Design review of a minibinder against a DUF4939 domain-containing protein from Austropuccinia psidii MF-1

Target sequence: MKAPEFFDGTQPFKVRSFIQSCQLIFHNDTVNFSQDRKKVLYATSFLIGRAEKWMEPYLFNLTNQDPRYLLNYWTLFESQLFTLFGDPNEVR

Starting binder: MTEEEKEEAIKNFNERFDDLLLLIYLTGKKYERLKASKEKLEEFKKKAKEAIKNGEKQFKELKKFVDKN

Predicted starting complex, target first:
């Protein structure tokens, strides 16, 4: 399975394709991606530049017990990615 | 706390700590593929060491809380 391209957050039109690449990988390996936290960790390993800097505070606080923490919910991660780096005229 | 609740709390923490270690591994591979500078790699190693240290501290606090309740 082809890994996602690195995503730097400078090209809004690439947000959807990045997410779709990740989702294809999750779909083909449901054992490793049974938990949303695993999905978010995988996706963040392909973030660089602006996108990497956005996620850094969340990543190094993984042992925090906040149940609504961004890393625990793929839908929150996806929504934030579109909000911060996506096309403001595109609705999801 | 019930014994089941104590076991679940410890299990959940260990799973998150394993996730931290996985993140560190994957991020290291990312920087290797990107041929990141020595400075970027040292910054990453420092942050990774600090994250692990903080996780170990939080585990000690969790065990202390579980043992009291």
């Amino acid at each position: 399975m082809k890994a996602p391209e690195f995503f730097d957050g400078t090209q809004p039109f690439k947000v959807r394709s990045f997410i779709q690449s990740c989702q294809l990988i999750f779909h083909n390996d449901t054992v490793n991606f049974s938990q949303d936290r695993k999905k978010v960790l995988y996706a963040t390993s392909f973030l660089i530049g602006r996108a990497e800097k956005w996620m850094e505070p969340y990543l190094f606080n993984l042992t925090n017990q906040d149940p609504r923490y961004l890393l625990n919910y793929w839908t929150l991660f996806e929504s934030q990615l579109f909000t911060l780096f996506g096309d403001p005229n595109e609705v999801r | 706390m019930t014994e089941e609740e104590k076991e679940e709390a410890i299990k959940n923490f260990n799973e998150r700590f394993d996730d931290l270690l996985l993140l560190i591994y994957l991020t290291g591979k990312k920087y290797e593929r990107l041929k990141a500078s020595k400075e970027k790699l040292e910054e990453f190693k420092k942050k990774a060491k600090e994250a692990i240290k903080n996780g170990e501290k939080q585990f000690k606090e969790l065990k202390k809380f579980v043992d009291k309740n």

All structures here are models, and every verdict on binding comes from a computed assessment of the interface rather than a measurement.

The first mutant carried the binder mutations D19A and A48G. D19, in helix 1, formed salt bridges with target R37 and K38 and touched L41, while A48, in helix 2, had no consistent contact. Predicted binding was reduced, and the complex could not be modelled reliably. Either losing the acid or weakening a helix with glycine could have been responsible.

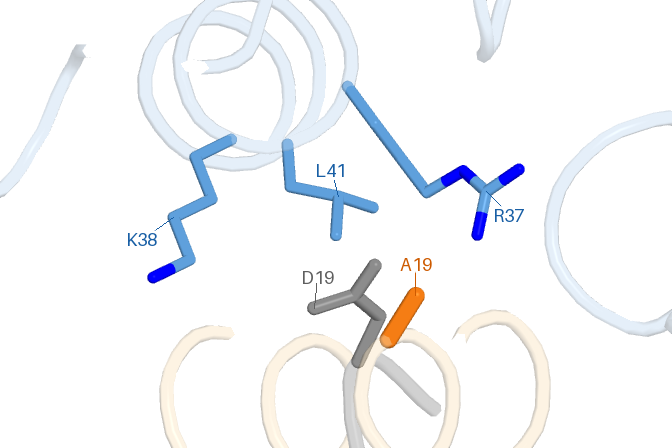
D19A beside target R37, K38 and L41, with the old side chain gray, the new one orange and target residues blue. Each close-up shows one of several predicted models, with close polar atoms joined by dashes; some don't hold up in repeat predictions, and the text doesn't count them.

R16K, L23F, L26R and A51M came next. In helix 1, R16 touched target Q65, L23 lay against L41, L59 and L62, and L26 met S45; A51, in helix 2, touched F60. Computed binding went up, and this mutant became the incumbent. In a shifted pose, K16 contacted target R37 and L62 and hydrogen bonded to the L62 backbone. F23 covered L41, T44, S45 and L59, R26 stayed on S45, and M51 spanned L59 and F60. Fuller coverage of this largely hydrophobic surface probably helped, though no mutation could be credited alone.

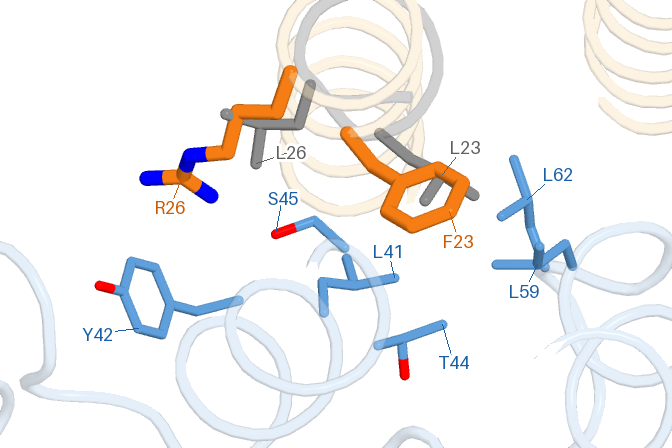
L23F and L26R with target L41, Y42, T44, S45, L59 and L62.

K30L replaced a helix 1 lysine that touched target F6, hydrogen bonded to the L47 backbone and paired with E52. Predicted affinity decreased sharply, and no dependable pose emerged. Leucine can make neither polar interaction, which was the likely cause.

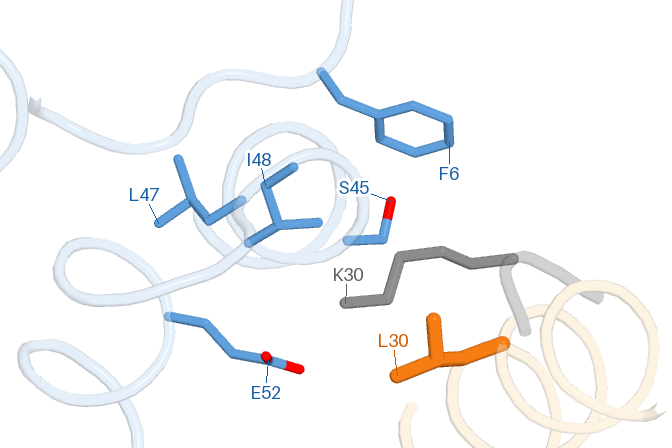
K30L laid onto the earlier pose, with target F6, S45, L47, I48 and E52.

K40I and K47R altered helix 2, where K40 grazed target E52 and K47 formed a salt bridge with E56. The pair was predicted to weaken binding greatly. I40 found no lasting partner, and R47 kept the bridge but sat near target K53, possibly causing repulsion. Elsewhere, binder K16 lost its backbone hydrogen bond and D19 its bridge to target K38.

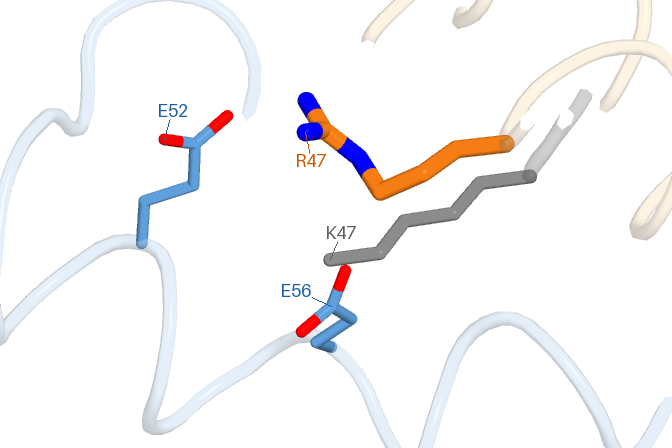
K47R with target E52 and E56.

L34R and G55N changed a helix 1 leucine resting on target F6 and a helix 2 glycine that only brushed L62. Predicted binding was improved, and both were carried forward. R34 stayed on F6, while N55 touched L62 and hydrogen bonded to the backbones of L59 and L62, a plausible source of the gain. Binder K30 also traded its hydrogen bond to target L47 for one to S45 and reached F46.

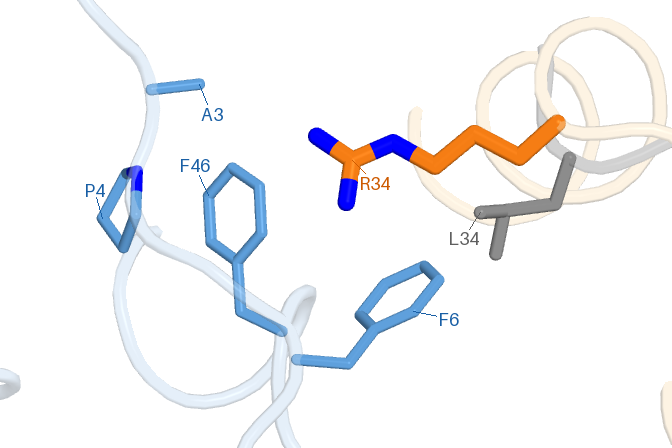
L34R with target A3, P4, F6 and F46, the old binder laid onto the new pose.

L20M and N54I followed. L20, in helix 1, sat against target L59 and L62, and N54, in helix 2, hydrogen bonded to the F60 backbone. Computed binding went down steeply, leaving the pose uncertain. Isoleucine's side chain cannot supply that bond, and methionine may have fitted the leucine patch less well.

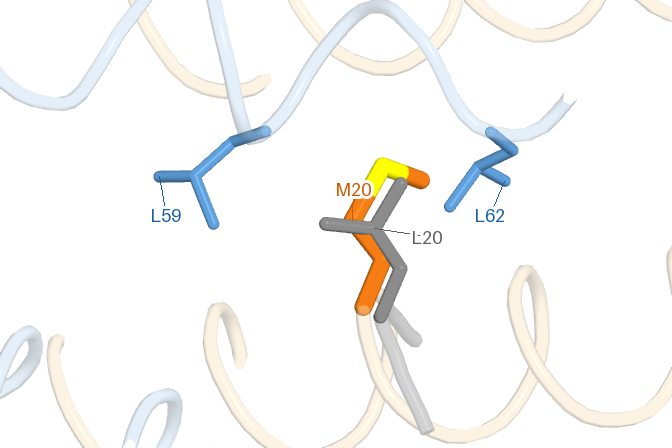
L20M with target L59 and L62.

F13V and D19T both fell in helix 1, where F13 contacted target L62 and T63 and D19 bridged to R37 and K38. This mutant was expected to reduce affinity greatly and had no reliable placement. It gave up both a ring and a charge, and both new residues are beta-branched, which helices tend to disfavor.

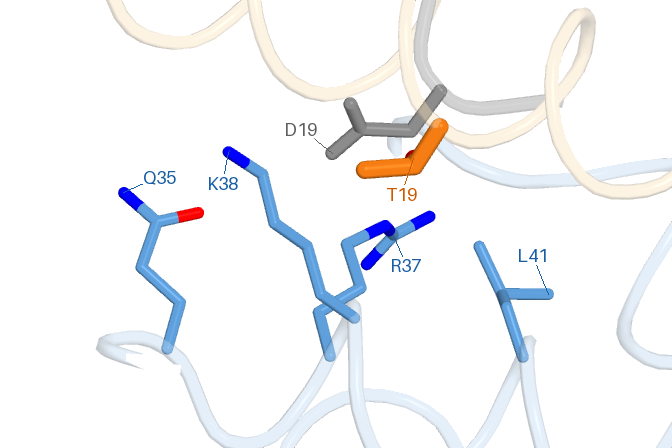
D19T with target Q35, R37, K38 and L41.

F13Q alone changed the same ring lying against target L62 and T63. Predicted affinity decreased. Q13 kept T63 but lost L62, as did binder F17, and new hydrogen bonds elsewhere did not compensate. This suggested that position 13 needed hydrophobic bulk to reach L62.

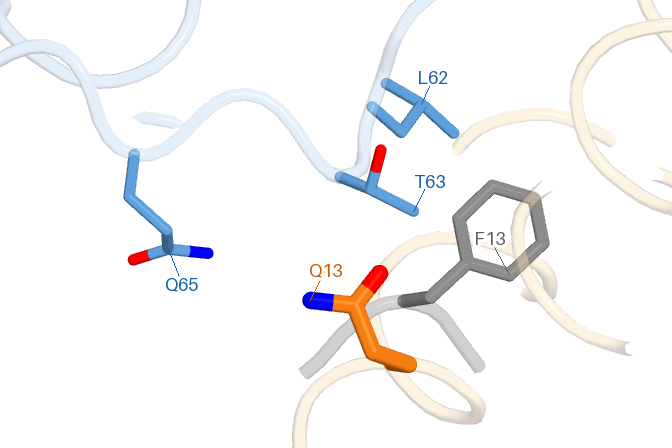
F13Q with target L62, T63 and Q65.

R34Q and N55L replaced the arginine on target F6 and the asparagine bonded to the L59 and L62 backbones. Predicted binding was much reduced, with no trustworthy pose. Leucine could not reproduce the amide's hydrogen bonds, although the shorter, neutral Q34 may have shared the blame.

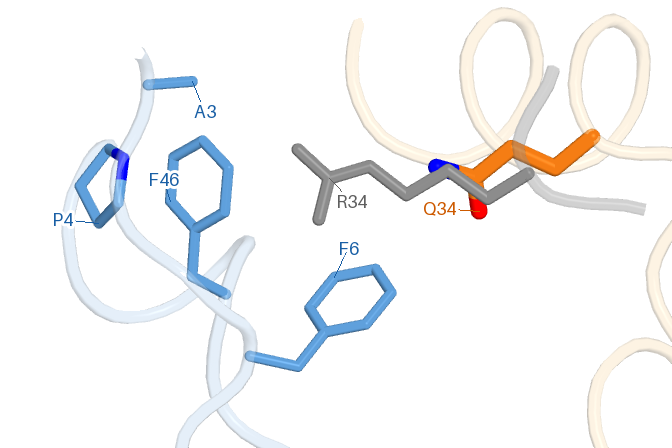
R34Q laid onto the earlier pose, with target A3, P4, F6 and F46.

K30L was tried on the current incumbent, whose lysine hydrogen bonded to target S45 and contacted S45 and F46. Computed binding went far down, and the binder could not be placed with confidence. The lysine's partners had changed, but its polar tip apparently still mattered.

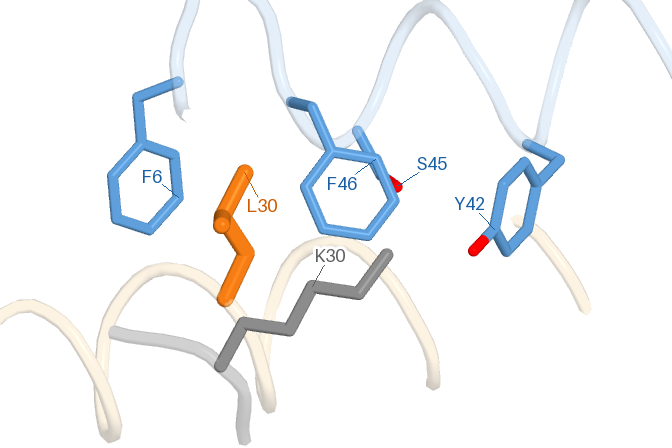
K30L with target F6, Y42, S45 and F46.

F13Q was then combined with D19L, changing the contacts with target L62 and T63 and with R37 and K38, respectively. The combination was predicted to weaken binding severely and gave no settled pose. F13Q alone had cost less, so placing leucine rather than an acid beside two basic residues probably added to the loss.

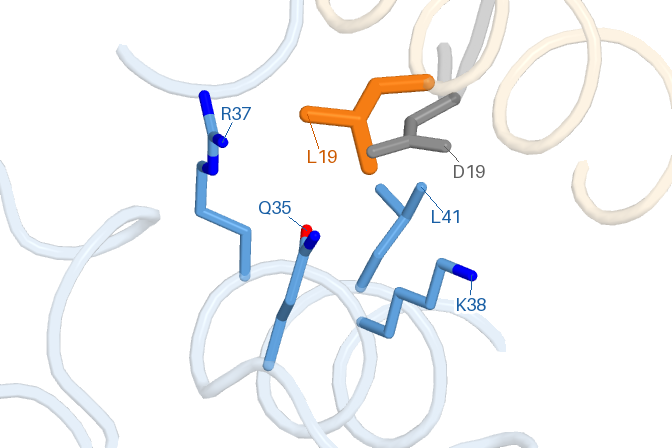
D19L with target Q35, R37, K38 and L41.

N69L changed the binder's C-terminal residue, which lay outside the helices and had no regular target contact. Predicted affinity decreased greatly, and the pose became unreliable. The contacts did not explain this.

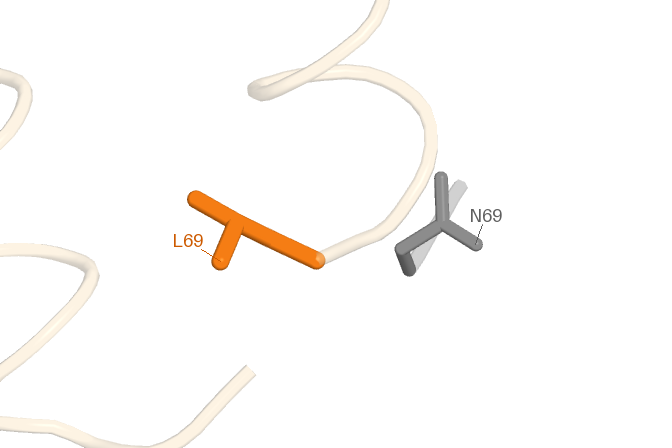
N69L laid onto the earlier pose, with no target residue near enough to draw.

K16R, R34L and M51A restored three starting residues, alongside N54K. K16 had contacted target R37 and L62, R34 touched F6, M51 covered L59 and F60, and N54 bonded to the F60 backbone. Predicted binding was strongly reduced. The pose shifted: R16 lay near the like charge of target R37, L34 kept F6, A51 reached only F60, and K54 bonded to N61 instead. Binder F13 and F17 lost target L62, and L20 lost L59. Repulsion and thinner hydrophobic coverage may both have contributed.

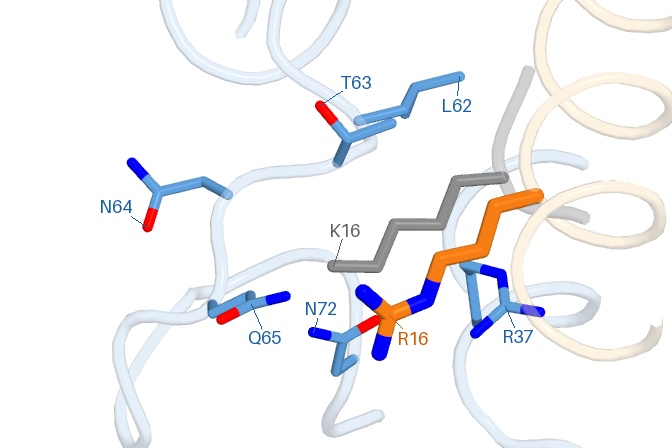
K16R with target R37, L62, T63, N64, Q65 and N72.

E50R reversed the charge of a helix 2 residue lying against target F60. Predicted affinity increased, making this mutant the incumbent. R50 still contacted F60 and gained no new partner. Arginine may suit an aromatic face better than glutamate does, but the contacts alone did not establish why.

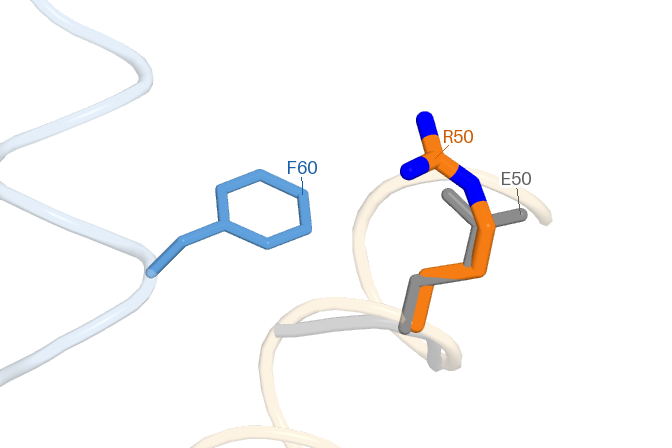
E50R with target F60.

K30L was tested in this background, where the lysine touched target F6, S45 and F46 and hydrogen bonded to S45. It was expected to reduce affinity substantially and yielded no credible pose. A purely hydrophobic side chain again seemed insufficient, despite the aromatic neighbors.

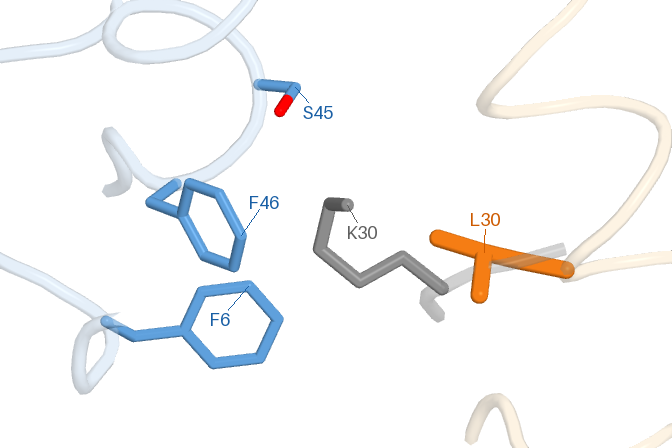
K30L laid onto the earlier pose, with target F6, S45 and F46.

K30L was also paired with R50K, altering both that lysine and the arginine on target F60. Computed binding went down sharply, and the pose was unresolved. K30L alone had produced a large loss, so little could be learned about R50K.

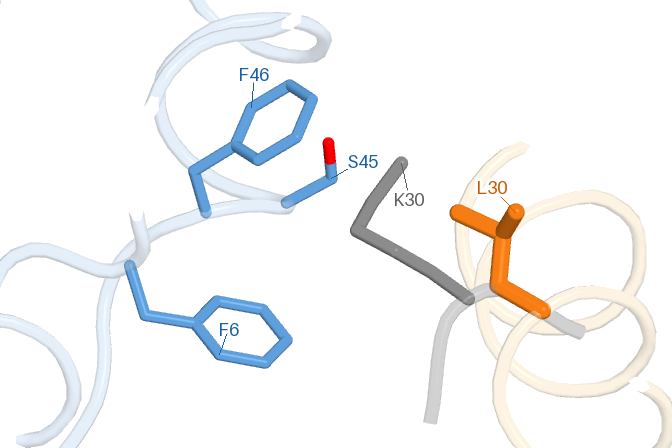
K30L from the double mutant laid onto the earlier pose, with target F6, S45 and F46.

Another mutant combined E15D, K16L, N54L and N55S. E15, in helix 1, only skimmed target R37, whereas K16 hydrogen bonded to the backbone of L62, N54 to that of F60, and N55 to those of L59 and L62. Predicted binding was greatly reduced, without a dependable pose. The leucines could not make those side-chain bonds and serine may have been too short, but the effects could not be separated.

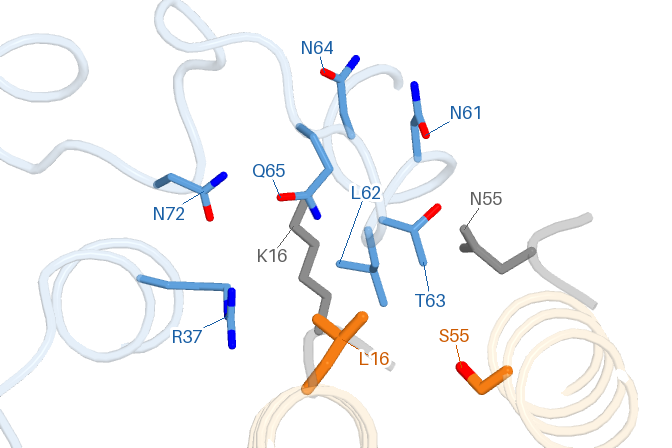
K16L and N55S with target R37, N61, L62, T63, N64, Q65 and N72.

The best design was the E50R mutant, carrying R16K, L23F, L26R, L34R, E50R, A51M and G55N. Its interface was modelled with confidence, and its predicted binding was greatly improved over the start.

Final binder: MTEEEKEEAIKNFNEKFDDLLLFIYRTGKKYERRKASKEKLEEFKKKAKRMIKNNEKQFKELKKFVDKN

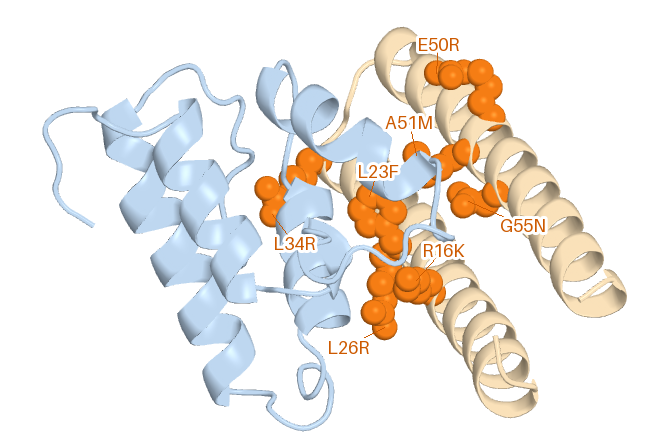
The final complex, with the target pale blue, the binder pale orange and side chains that differ from the start as orange spheres.

The predictions favored broad hydrophobic coverage of target L41, L59, F60 and L62, supplied by binder F13, F17, L20, F23 and M51, with arginine at position 50 against F60. They also favored hydrogen-bonding side chains at binder K16, N54 and N55, facing the target backbone from L59 to L62. Near target F6 and F46, long polar side chains did best: K30 bonded to target S45, and R34 to the P4 backbone. Complementary charges completed the interface, with binder D19 against target R37 and K38, binder K40 against E52, and binder K47 against E52 and E56.

Single mutations gave the firmest guidance: the predictions favored R50 and argued against leucine at binder position 30, glutamine at 13 and, without explanation, leucine at 69. Combined mutants suggested, less firmly, avoiding a neutral residue at 19, hydrophobic replacements for the backbone-bonding residues, and arginine at 16 or 47, where it approached positive charges on the target.